Fitting a nanobody to a PPPDE domain-containing protein

A histidine sits in a loop of our target, a PPPDE domain-containing protein from Opisthokonta, and the starting nanobody surrounds it with side chains. Every structure and binding effect described here is predicted by computer, not measured at the bench.

Target: MTSEKVTLYLYDLSRGLAKIYSQQLTGQQFEGIWHTAIVVYGTEYYYASGIQTAIPGQTHHGQPYKTFDMGETFIPKDVFLEFLQDISPRYTEKTYDLFEHNCNNFSNEVSQFLTGKNIPEFITNLPREALNT

Starting nanobody, numbered sequentially rather than by an antibody scheme: QVQLQESGGGLVQAGGSLRLSCAASGSIGIIDIMGWYRQAPGKQRELVAAIAINGEKNYANSVKGRFTISRDNAANTVYLQMNSLKPEDTAVYYCNVDVFTLRRGPREYWGQGTQVTVSS

That histidine is the target's His60. The binder's Tyr37, Asn96 and Asp98 hydrogen-bond to it, while its Ile33, Leu47 and Ala50 pack around it. Each variant makes one change to the current lead, initially this starting design.

Q: What happens when the binder's CDR3 takes Gly105 to Ile?

A: The variant scores below the current lead and is dropped. Glycine only grazes the target's Leu98, and with isoleucine the model cannot place the binder reliably. The loop may need glycine's small size or flexibility.

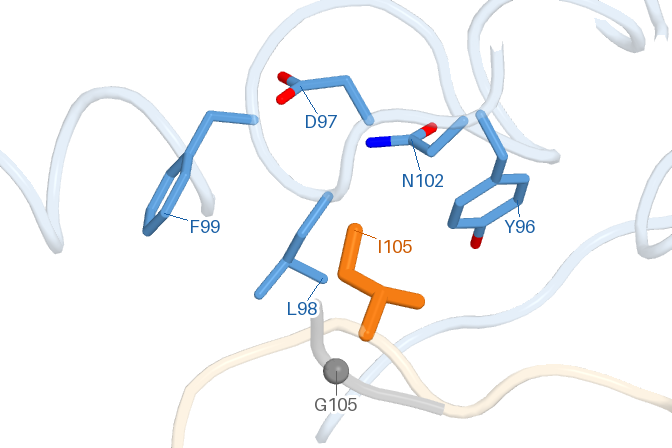
Gly105 to Ile, overlaid on the earlier pose, with the old residue gray, the new one orange and target residues, including Tyr96, Asp97 and Leu98, blue. Dashes in these pictures mark polar contacts in a single prediction; the text counts only contacts that most of the models share.

Q: How does Arg107 to Leu, also in CDR3, fare?

A: It is predicted to bind more tightly and becomes the current lead. Arginine hydrogen-bonds to the target's Glu93 backbone and rests on Tyr96, whereas leucine just brushes Ser49 and Glu93. The binder's Arg104 takes over the backbone bond, so the benefit may come from the loop rearranging.

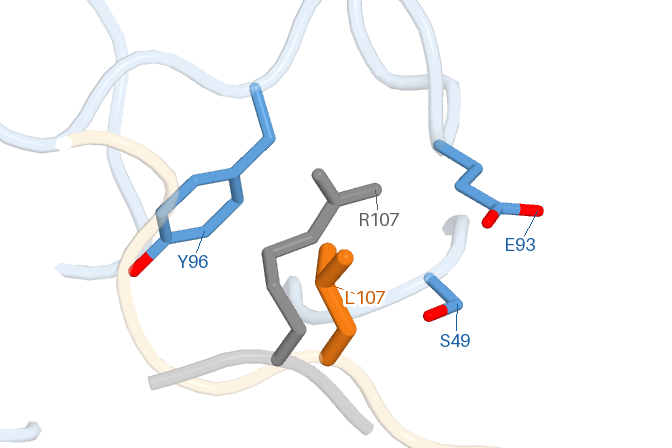
Arg107 to Leu, with target Ser49, Glu93 and Tyr96.

Q: What about its neighbour, Pro106 to Asn?

A: This is expected to hurt, so proline stays. Proline lies against the target's Leu13 and Tyr96, while asparagine keeps only Leu13. Losing touch with the tyrosine may be the cost.

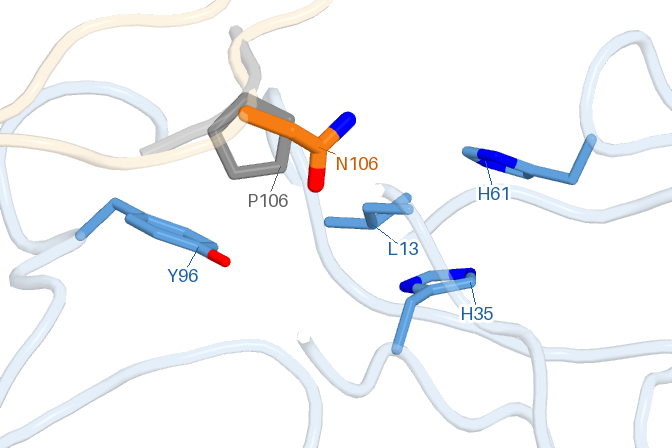
Pro106 to Asn, with target Leu13, His35, His61 and Tyr96.

Q: What does Asp32 to Leu do in CDR1?

A: It scores above the current lead and is carried forward. Aspartate's salt bridge to the target's Arg15 gives way to leucine packing against target Leu13, Ser14 and Ile33. The pose shifts, bringing the binder's Ile53 onto target Leu17. Covering this largely nonpolar patch seems worth more than the charge pair.

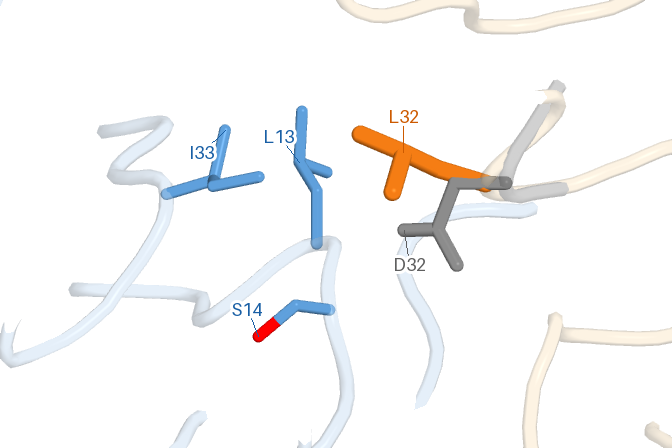
Asp32 to Leu, with the old binder overlaid on the new pose, beside target Leu13, Ser14 and Ile33.

Q: How does Pro106 to Asn fare with Leu32 in place?

A: It is predicted to be neutral and is not kept. Proline now contacts the target's Leu13 and Ile33; asparagine retains Leu13 and hydrogen-bonds to Tyr96. That bond, absent in the earlier attempt, may offset the lost packing.

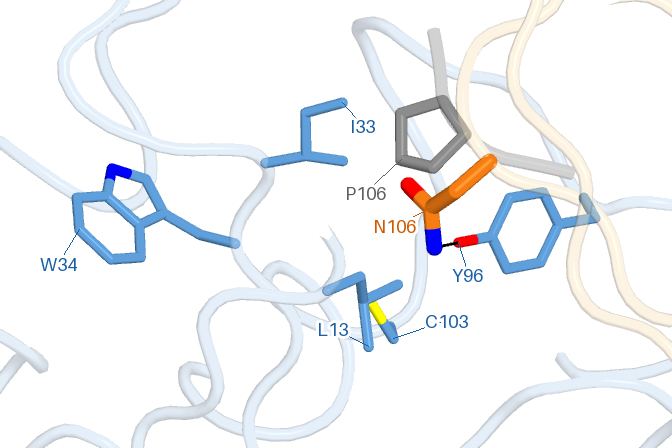
Pro106 to Asn, with target Leu13, Ile33, Trp34 and Tyr96.

Q: What comes of Leu102 to Arg in CDR3?

A: Predicted binding hardly moves, and leucine stays. Leucine sits against the target's Thr26 and Phe30, while arginine only skims Leu131 and Thr133. That packing apparently contributes little.

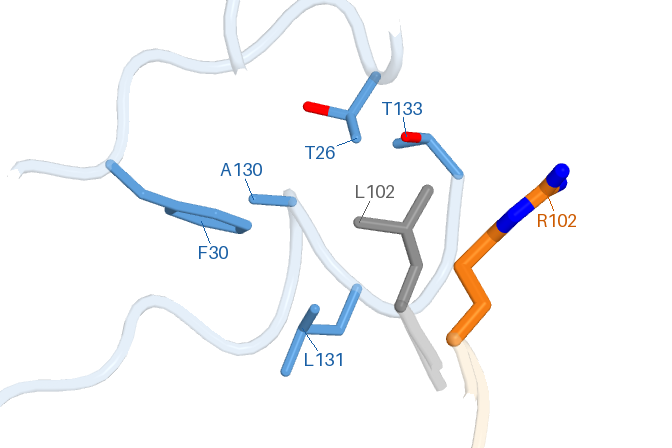
Leu102 to Arg, with target Thr26, Phe30, Leu131 and Thr133.

Q: And Asn54 to Asp, in CDR2?

A: It scores level with the current lead, which stands. Both residues lean on the target's Arg15, and aspartate adds a salt bridge to it. The cost of pulling water away from the charges may cancel their attraction.

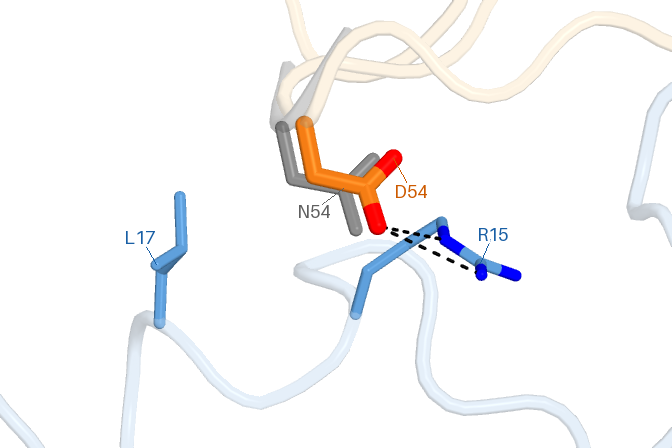
Asn54 to Asp, with target Arg15 and Leu17.

Q: What is the effect of Leu32 to Glu in CDR1?

A: The variant is far less likely to bind, by the model, and is discarded. Leucine nestles against the target's Leu13, Ser14 and Ile33; with glutamate, no dependable pose emerges. Like the aspartate comparison, this suggests the patch prefers a hydrocarbon to an acid.

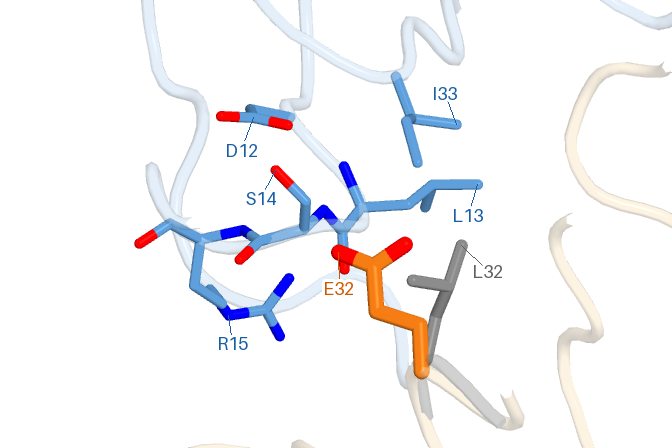
Leu32 to Glu, overlaid on the earlier pose, with target Leu13, Ser14, Arg15 and Ile33.

Q: How about Asn54 to Arg, back in CDR2?

A: The change is expected to make little difference, so asparagine remains. Arginine keeps the contact with target Arg15, hydrogen-bonds to its backbone and reaches Leu17. With either charge tolerated, this position looks permissive.

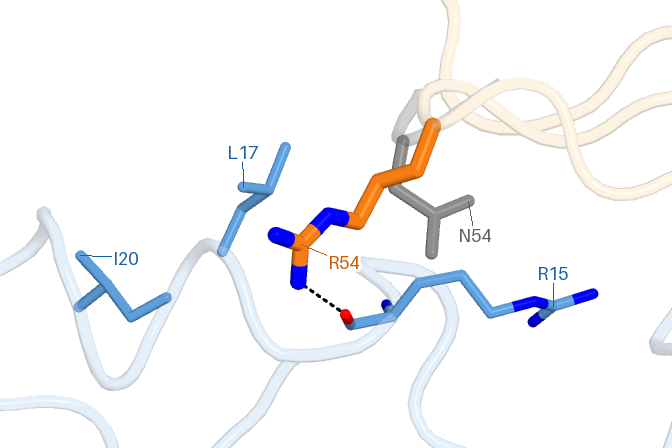
Asn54 to Arg, with target Arg15, Leu17 and Ile20.

Q: What does Asn58 to Leu do, further along CDR2?

A: It is predicted to be neutral and is left behind. Asparagine grazes the target's Arg15 and Gly62, and leucine is similarly loose against Thr59, His60 and Gly62. Neither seems engaged enough to matter.

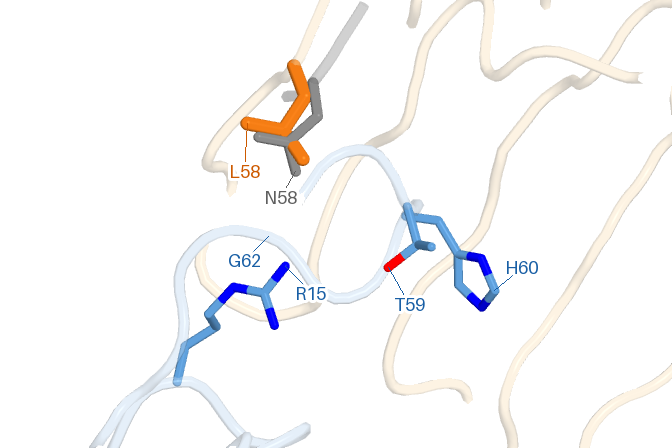
Asn58 to Leu, with target Arg15, Thr59, His60 and Gly62.

Q: What happens with Gly29 to Phe in CDR1?

A: It is predicted to be beneficial, and the variant becomes the current lead. Neither residue touches the target consistently, so direct contacts do not explain it. Elsewhere, binder Arg104 gains a salt bridge to target Asp97 and binder Leu107 settles on target Leu13, hinting at an indirect effect on CDR3.

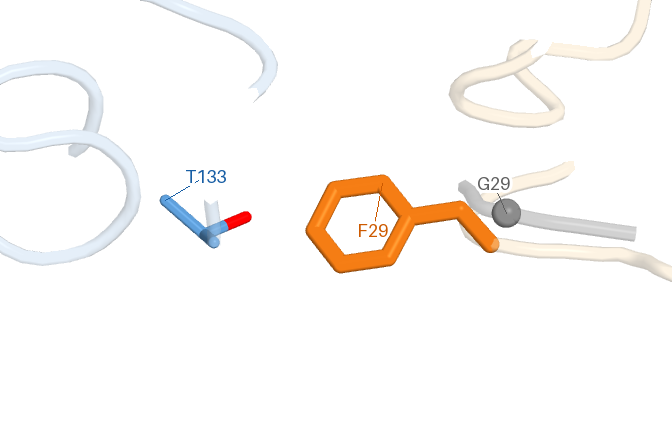
Gly29 to Phe, with target Thr133.

Q: How does Asp98 to Ser in CDR3 turn out?

A: It is predicted to bind much more weakly, so aspartate stays. Both side chains hydrogen-bond to the target's His60, but the variant loses the binder's newly gained Arg104 and Leu107 contacts. The carboxylate may be a better partner for histidine, or may help organize the loop.

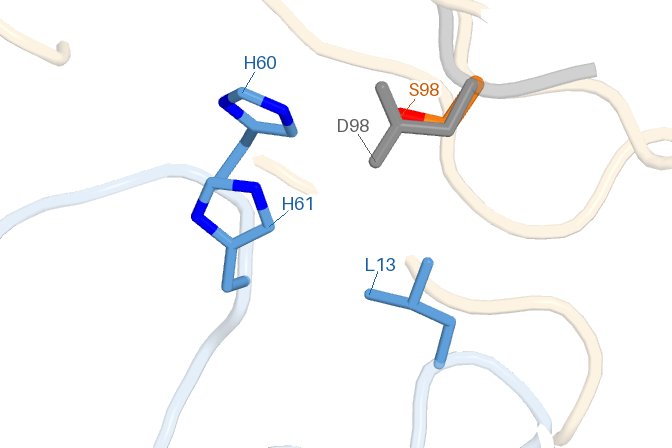
Asp98 to Ser, with target Leu13, His60 and His61.

Q: What about Leu107 to Ile in the same loop?

A: It scores below the current lead and is set aside. Leucine by now rests on the target's Leu13 and Tyr96, while isoleucine makes no lasting contact, and the binder's Arg104 loses its salt bridge. Branching nearer the backbone probably fits less well.

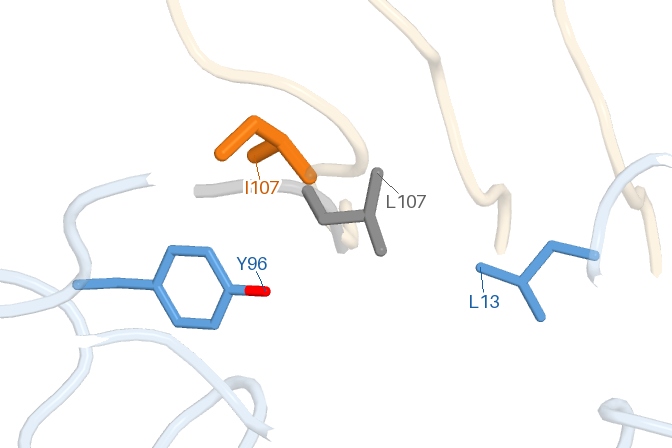
Leu107 to Ile, with target Leu13 and Tyr96.

Q: And next door, Glu108 to Thr?

A: The change is predicted to be deleterious, and glutamate is kept. Glutamate lies along the target's Ala48 and hydrogen-bonds to Ser49; threonine scarcely reaches either, probably because it is shorter. The binder's Trp110 also loses its bond to Ser49.

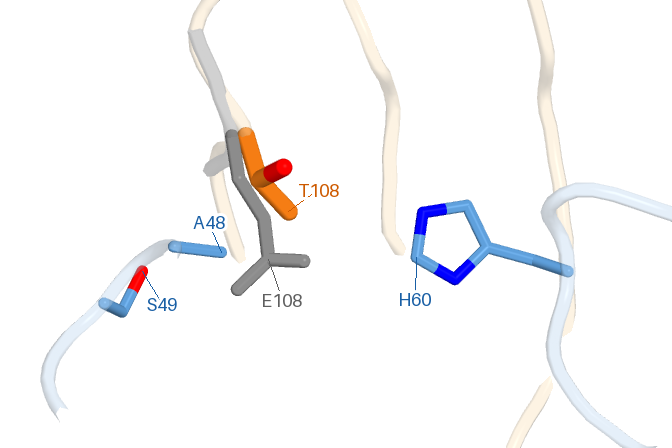
Glu108 to Thr, with target Ala48, Ser49 and His60.

Q: What does Asp98 to Leu do in CDR3?

A: It is expected to hurt badly and is not adopted. Leucine's side chain cannot replace aspartate's hydrogen bond to target His60, and the model finds no convincing pose. Together with serine, it suggests a need for the carboxylate itself.

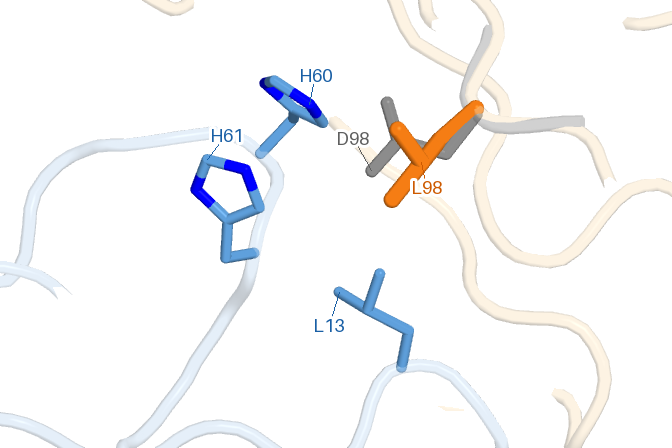
Asp98 to Leu, overlaid on the earlier pose, with target Leu13, His60 and His61.

The best design combines Arg107 to Leu, Asp32 to Leu and Gly29 to Phe. It scores far above the start, with a confidently predicted interface.

Final nanobody: QVQLQESGGGLVQAGGSLRLSCAASGSIFIILIMGWYRQAPGKQRELVAAIAINGEKNYANSVKGRFTISRDNAANTVYLQMNSLKPEDTAVYYCNVDVFTLRRGPLEYWGQGTQVTVSS

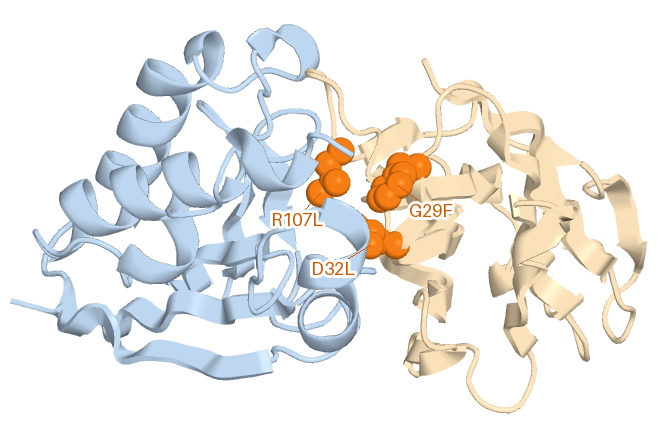
The final complex, with the target pale blue, the binder pale orange and side chains that differ from the start as orange spheres.

So what does this target want? The predictions favor enclosing its His60 with the binder's hydrogen-bonding Tyr37, Asn96 and Asp98, although only the last was varied. They favor leucine at binder position 32, covering target Leu13 and Ile33, and at 107, against target Leu13 and Tyr96. A long polar glutamate suits binder position 108, reaching target Ser49, and phenylalanine is preferred at binder position 29 despite making no steady contact.

On the binder, the predictions argue against an acid at 32, serine or leucine at 98, isoleucine at 105 or 107, and threonine at 108, while proline is the safer choice at 106. Positions 54, 58 and 102 tolerate the changes tried, but even extra contacts at 54 bring no predicted gain in binding.